The surface this binder covers on its target, a bacterial protein of the nuclear transport factor 2 family, is built from a helix, a neighbouring cluster of phenylalanines and a tyrosine-bearing stretch near the C-terminus. The binder is a nanobody.

Target sequence: MNRDTWVRDLFRCVDAKDSDGWLEFLAPDACFRFGNGAVFEGKSAIREAVTGFFASISSLRHELAETWNHPGSVICRGEVTYTRLDGSTLTIPFVNVLKLDGSLIGDYLIYADTSELYSPSTG

Starting nanobody: QVQLQESGGGLVQPGGSLRLSCAASGDTFSIVRVGWYRQSPGKQRELVATINPVVGAIHVYSVKGRFTISRENAKNAWYLQMNSLKPEDTGVYYCHALLYDREQSWGQGTQVTVSS

Structure prediction before any mutation:
Amino acid sequence: MNRDTWVRDLFRCVDAKDSDGWLEFLAPDACFRFGNGAVFEGKSAIREAVTGFFASISSLRHELAETWNHPGSVICRGEVTYTRLDGSTLTIPFVNVLKLDGSLIGDYLIYADTSELYSPSTG
Amino acid sequence: QVQLQESGGGLVQPGGSLRLSCAASGDTFSIVRVGWYRQSPGKQRELVATINPVVGAIHVYSVKGRFTISRENAKNAWYLQMNSLKPEDTGVYYCHALLYDREQSWGQGTQVTVSS
Repeated sequence: MNRDTWVRDLFRCVDAKDSDGWLEFLAPDACFRFGNGAVFEGKSAIREAVTGFFASISSLRHELAETWNHPGSVICRGEVTYTRLDGSTLTIPFVNVLKLDGSLIGDYLIYADTSELYSPSTG
Repeated sequence: QVQLQESGGGLVQPGGSLRLSCAASGDTFSIVRVGWYRQSPGKQRELVATINPVVGAIHVYSVKGRFTISRENAKNAWYLQMNSLKPEDTGVYYCHALLYDREQSWGQGTQVTVSS
């Protein structure tokens, strides 16, 4: 199994705001959580949440620095650049912890400090 | 279209507390982010706190630890709990919603005055 290609395809979907393509990586009963945000269970709830989040920003782009592959988990780190609705940008480090359920993601956990994502310069 | 109505402003002494409420009506399922902004006399409107379900609550540094934004799930209402109020917190506080189509909605504002 080529996990480098798999991880690249995953983030291609995220960076394209392709919620449907991204959700194909997730198990039907997957859980999703971004930092201190709410836990979302199941693809329907996750789709609604993620689509809403994508609407709150102009674009995003991930730069992968390292990926660790283990049986049952994949951990990725790098930087993500968000383009706010006013065109300004924020670049921050991120870590994803992806716990697998077979070949699909069962727990999708994102860690990044988004405290400046919606700063006063928006708008 | 979404309509927002703030309440809970008033006059309070330094160190006191207020709870602002924002009630939403209309096409409320379109709301993707809610925020509280404030405008002090002679200054521009500035973000105080914002909340969205994915990334959670975000508070600007000057109010972190003193103010808490939250959502009432069943009522399409959002709150700003304001503790340890300072004279610098005086201003008109506005509720703001960002919608899926990137339209924005603002409330009328509620006055908060912190003075001895």

Residues are numbered sequentially along each chain, not by an antibody scheme. Every structure and binding outcome here is computed rather than measured. Each candidate is made from the current lead and compared with it.

The first candidate is Arg102→Gln, in CDR3. The arginine hydrogen-bonds to the backbone of target Ile57, rests on Leu85 and lies near Lys17. Would this mutation hurt how the binder sticks?

Result: No, it should help, and this becomes the current lead. Glutamine keeps the Leu85 contact and bonds to the backbone of target Ala55 instead. Removing a positive charge beside the target's lysine probably relieves repulsion.

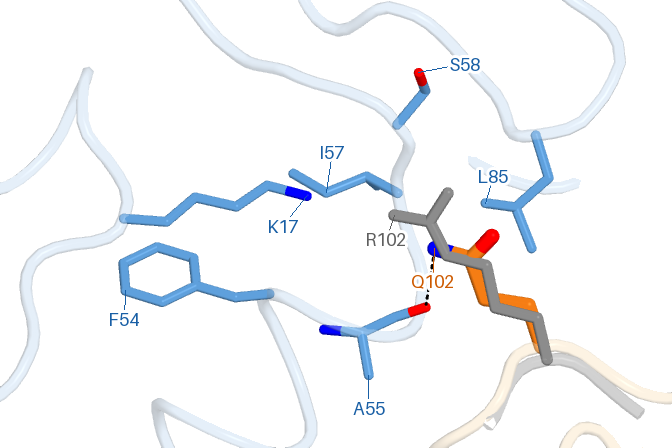
Arg102→Gln near target Lys17, Ala55, Ile57 and Leu85, with the old side chain gray, the new one orange and target residues blue. Here and below, any dashes link polar atoms that lie close in one sampled model; a bond that most other predictions lack is treated as absent in the text.

In CDR2, binder Asn52 hydrogen-bonds to target Tyr118. Would the Asn52→Met variant weaken the grip?

Result: Yes, predicted binding falls sharply. No reliable pose emerges. Methionine is longer and lacks the amide, so it likely forfeits the hydrogen bond.

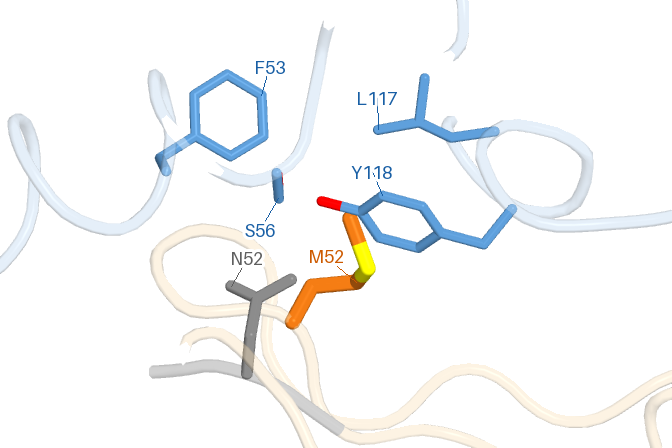
Asn52→Met, laid onto the lead's pose, near target Phe53, Ser56 and Tyr118.

What does Asn52→Tyr, which replaces that same partner of target Tyr118, do to the strength of the complex?

Result: It weakens it greatly in the prediction, and the binder's placement is uncertain. Tyrosine can hydrogen-bond, but its ring may be too bulky for a site that accommodates a short amide.

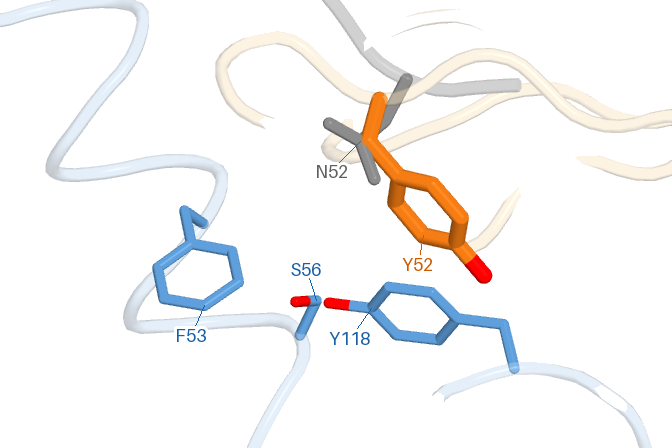
Asn52→Tyr near target Phe53, Ser56 and Tyr118.

In CDR1, binder Arg33 lies against target Tyr118, while Gly56 in CDR2 grazes target Gly37. Would Arg33→Lys with Gly56→Lys hurt binding?

Result: Yes, the pair is predicted to hurt badly, leaving no trustworthy pose. Lysine lacks arginine's flat end for stacking on a ring, and replacing glycine restricts a loop. Either could be responsible.

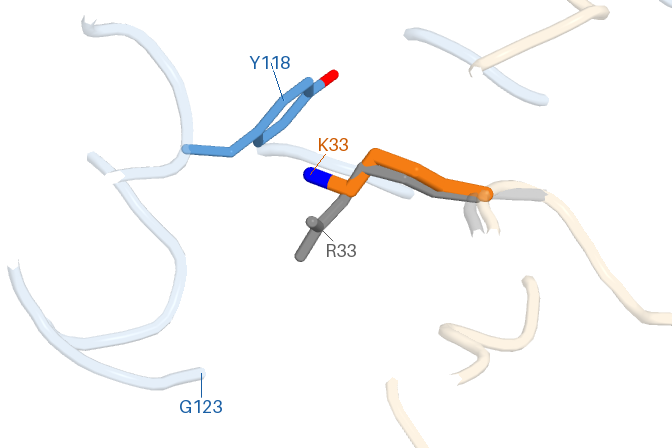
Arg33→Lys, laid onto the lead's pose, near target Tyr118 and Gly123.

Binder Pro53 touches target Phe40 and makes a backbone hydrogen bond with Ala38. Would the Pro53→Leu variant loosen the binder's hold?

Result: Yes, the computed hold is much weaker. With no dependable pose, contacts cannot explain why, though a branched, greasy side chain may fit this spot poorly.

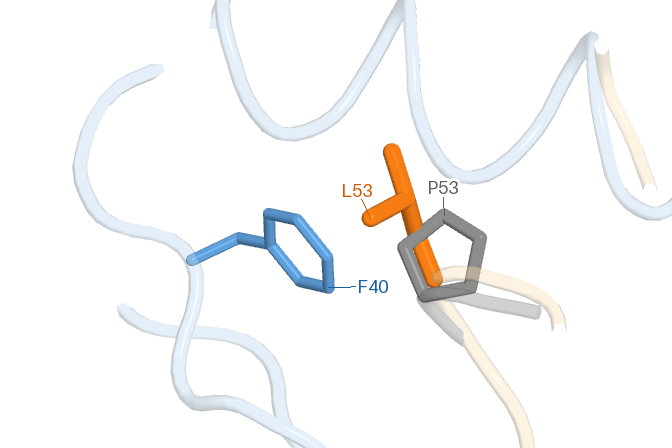
Pro53→Leu beside target Phe40.

Binder Val54 sits among target Phe32, Phe34, Ala49 and Phe53. What does Val54→Tyr do to the complex?

Result: It is predicted to weaken it severely, and no convincing pose is found. The pocket probably cannot take a large ring tipped with a polar hydroxyl.

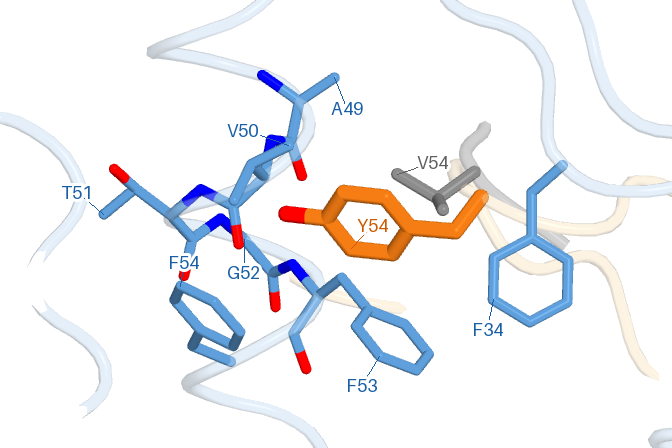
Val54→Tyr, laid onto the lead's pose, near target Phe34, Ala49 and Phe53.

Would Val54→Leu, in that same pocket of target phenylalanines and Ala49, hurt how the binder sticks?

Result: No, it should help, and it joins the current lead. Leucine keeps valine's contacts and adds target Phe40 and Val50, so an extra carbon seems to fill the pocket better. Elsewhere, binder Arg33, Tyr37 and Leu47 gain hydrogen bonds to the backbone of the target's tail, while binder Pro53 loses its bond to Ala38 and its packing against Phe40.

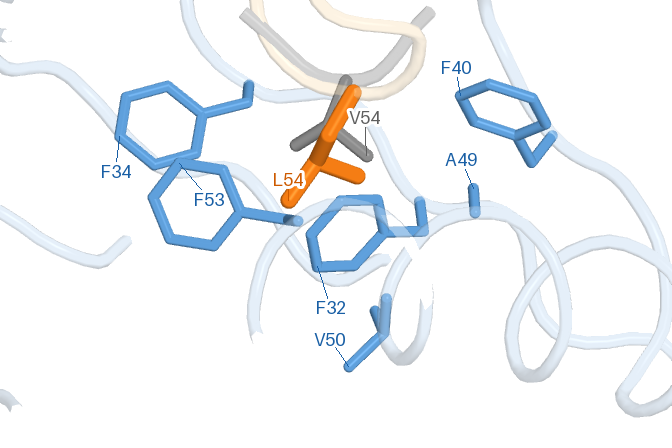
Val54→Leu among target Phe32, Phe34, Phe40, Ala49, Val50 and Phe53.

Binder Ile58, in CDR2, leans on target Ser115 and Tyr118. Would the Ile58→Asn variant hurt the grip?

Result: Yes, modelled binding is far weaker. Asparagine retains Ser115 but loses Tyr118, and the tail hydrogen bonds of binder Arg33 and Tyr37 disappear. A polar amide is probably a poor substitute for hydrocarbon against the ring.

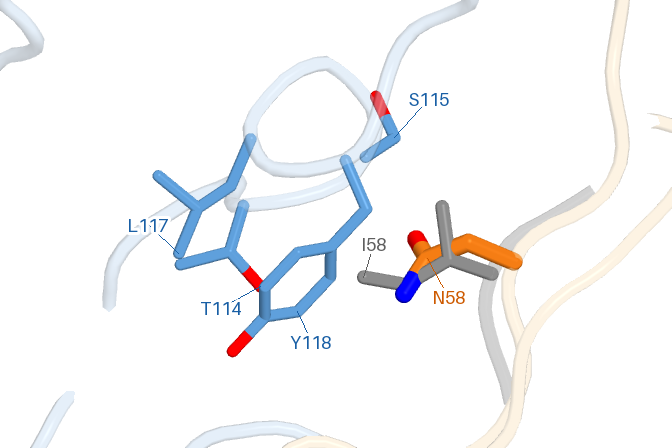
Ile58→Asn near target Ser115 and Tyr118.

Binder Val32, in CDR1, rests on Gly52 of the target helix. What does Val32→Ile do to the strength of the complex?

Result: It weakens it drastically in the prediction, with no settled pose. Glycine lets a partner come very close to the helix backbone, so even one added carbon may be too much.

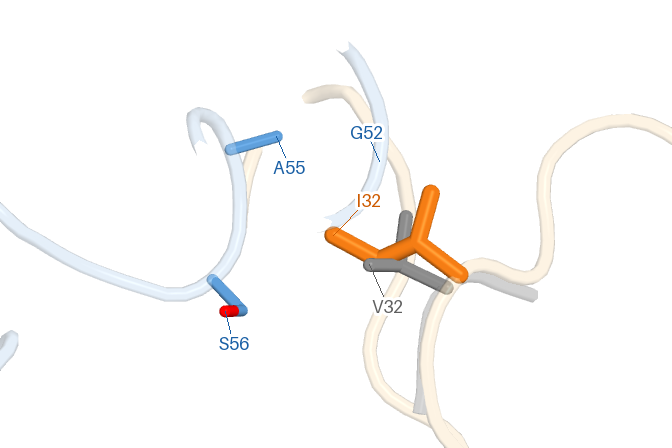
Val32→Ile near target Gly52, Ala55 and Ser56.

Binder Asn52 now hydrogen-bonds to target Ser56 as well as Tyr118, and binder Pro53 only brushes Phe40 and Ala49. Would Asn52→Gln with Pro53→Ile hurt?

Result: Yes, the expected loss is large, and the pose is unreliable. Glutamine places the amide farther out, and isoleucine recalls the earlier leucine at binder position 53, but their effects cannot be separated.

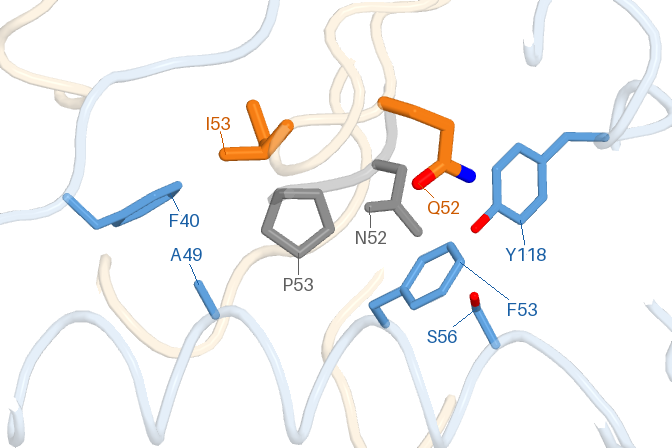
Asn52→Gln and Pro53→Ile near target Phe40, Ala49, Phe53, Ser56 and Tyr118.

Binder Val55 contacts target Phe34 and Phe53. Would the Val55→Leu variant weaken the grip?

Result: No, it is predicted to improve it, and the current lead takes it up. Leucine keeps both rings and reaches target Thr114 and Tyr118, plausibly joining two patches of nonpolar packing. Framework Leu47 of the binder also meets Tyr118. The tail hydrogen bonds from binder Arg33 and Tyr37 vanish, which suggests they are dispensable.

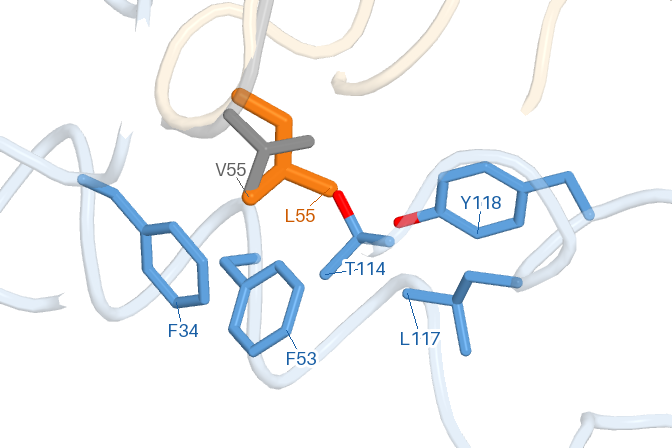
Val55→Leu among target Phe34, Phe53, Thr114 and Tyr118.

Binder Leu55 now spans target Phe34, Phe53, Thr114 and Tyr118, while binder Gly56 barely reaches Gly37. What do Leu55→Phe and Gly56→Leu together do to the complex?

Result: They weaken it in the model. The phenylalanine lies on target Gly37, Ala38 and Phe40 instead, and the new leucine takes over Phe34. Binder Val32 shifts along the helix, and binder Leu47 leaves Tyr118. The added bulk appears to rearrange the interface, though neither mutation can be blamed alone.

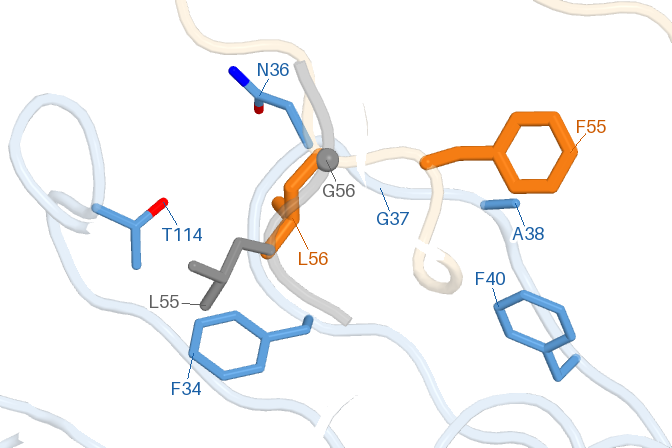
Leu55→Phe and Gly56→Leu near target Phe34, Gly37, Ala38 and Phe40, with the earlier binder laid onto the new pose.

Binder Tyr100, in CDR3, covers target Thr51 and Gly52. Would Tyr100→His hurt how the binder sticks?

Result: No, there is likely no real effect on predicted binding, and the current lead keeps tyrosine. Histidine only skims target Ala55, so the tyrosine's packing seems to contribute little.

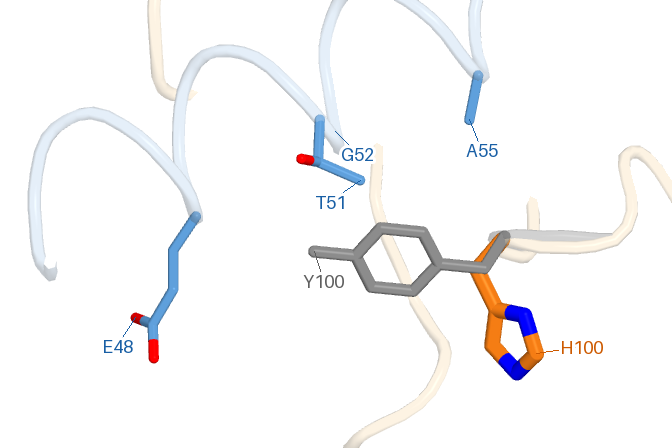
Tyr100→His near target Thr51, Gly52 and Ala55.

Binder Ile58 still touches target Ser115 and Tyr118. With leucine now at binder position 55, would the Ile58→Asn variant hurt the grip?

Result: Yes, computed binding again drops steeply. Asparagine once more holds only Ser115. This time no tail bonds from binder Arg33 or Tyr37 are at stake, which points to the lost Tyr118 packing as the cause.

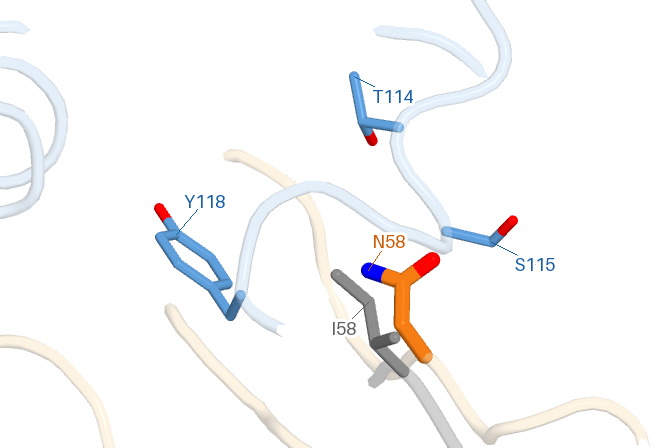
Ile58→Asn near target Thr114, Ser115 and Tyr118.

Binder Thr50 abuts target Tyr118, and binder Leu54 occupies the pocket of Phe32, Phe34, Ala49 and Phe53. What does Thr50→Leu with Leu54→Tyr do to the complex?

Result: It is predicted to weaken it greatly, and no credible pose remains. Tyrosine at binder position 54 fares just as badly alone, so this says little about the leucine.

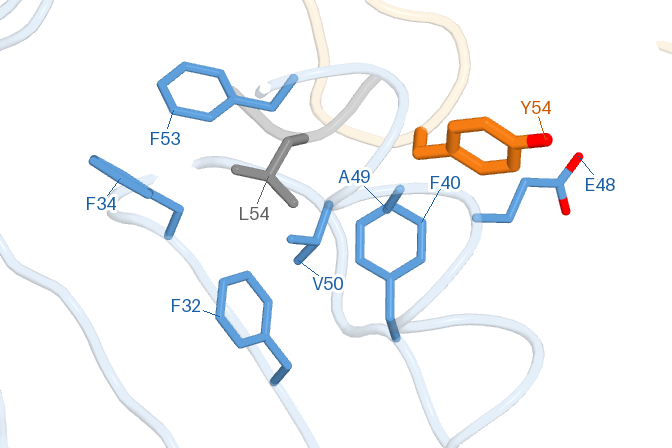
Leu54→Tyr, laid onto the lead's pose, near target Phe32, Phe34, Ala49 and Phe53.

Binder Arg33 still lies on target Tyr118, and binder Pro53 hardly touches Phe40. Would Arg33→Leu with Pro53→Glu hurt binding?

Result: No, the prediction is that they help, and both enter the current lead. Leucine keeps the Tyr118 contact and glutamate settles against target Ala49, while binder Leu55 lets go of Thr114. Leucine may cover the ring without the cost of burying a charge, and glutamate could pack with its stem while its tip stays in water. Neither is tested alone.

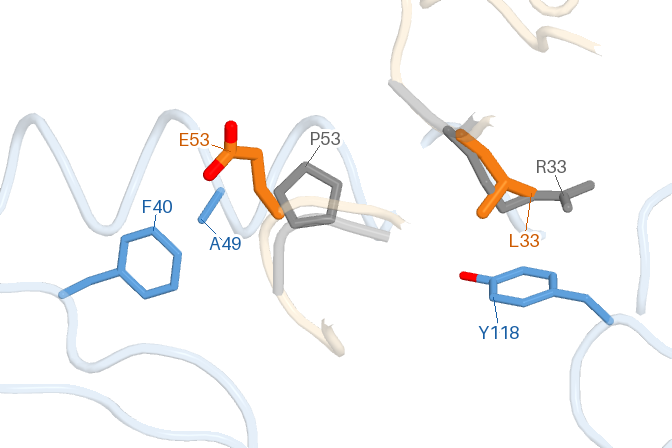
Arg33→Leu and Pro53→Glu near target Phe40, Ala49 and Tyr118.

Binder Glu53 now rests on target Ala49, and binder Ile58 on Ser115 and Tyr118. Would a variant with Glu53→Pro and Ile58→Thr loosen the hold?

Result: Yes, it is expected to weaken binding. Proline merely grazes target Ala38 and Phe40, and threonine keeps only Ser115, although binder Leu55 regains Thr114. Losing Tyr118 echoes the asparagine candidates, but the proline may share responsibility.

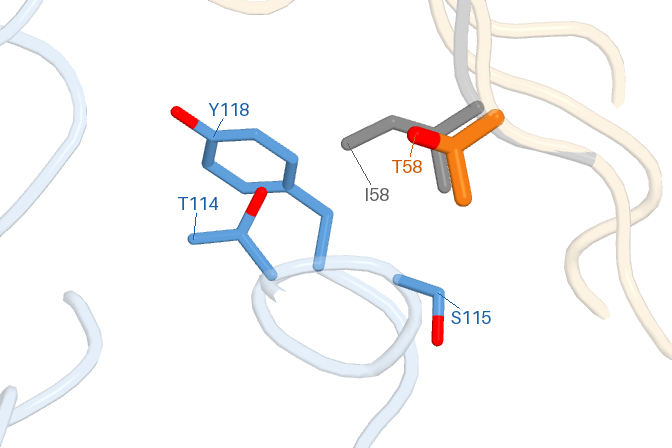
Ile58→Thr near target Thr114, Ser115 and Tyr118.

Binder Leu33 sits against target Tyr118. What does Leu33→Val do to the strength of the complex?

Result: It weakens it in the prediction. Valine still touches Tyr118, and binder Tyr100 gains a contact with target Ala55, so the contacts do not explain the decline. The shorter side chain may cover the ring less well.

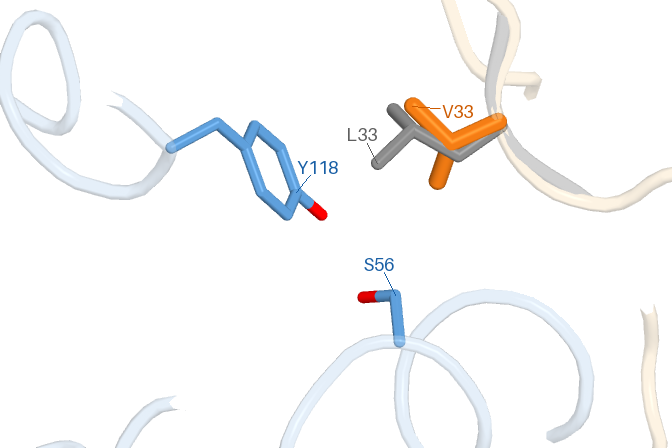
Leu33→Val near target Ser56 and Tyr118.

The best design overall carries Arg33→Leu, Pro53→Glu, Val54→Leu, Val55→Leu and Arg102→Gln. Its modelled interface is confident, and it is predicted to bind far better than the starting nanobody.

Final nanobody: QVQLQESGGGLVQPGGSLRLSCAASGDTFSIVLVGWYRQSPGKQRELVATINELLGAIHVYSVKGRFTISRENAKNAWYLQMNSLKPEDTGVYYCHALLYDQEQSWGQGTQVTVSS

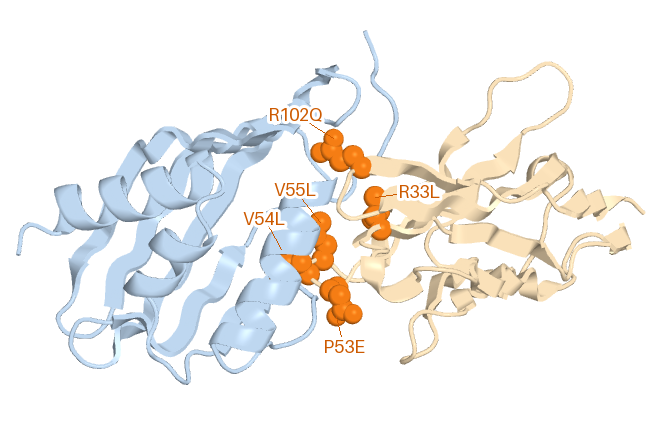
The final complex, with the target pale blue, the binder pale orange and the side chains that differ from the start as orange spheres.

So what does this target want from a binder? The predictions favor leucines at binder positions 54 and 55, against the target's phenylalanine cluster. They also favor surrounding target Tyr118 with the binder's Leu33, Leu47, Thr50, Leu55 and Ile58, with Asn52 supplying a hydrogen bond. Along the target helix, they prefer a compact valine at binder position 32 and a neutral glutamine at 102, away from like-charge repulsion with target Lys17. Glutamate at binder position 53 is favored in combination with Leu33, while position 100 accepts either tyrosine or histidine.

On the binder, the predictions argue against enlarging Val32 or Asn52, shortening Leu33, and placing leucine at 53, tyrosine at 54 or a small polar residue at 58. Gly56 is best left alone, although its replacements are tested only alongside other mutations.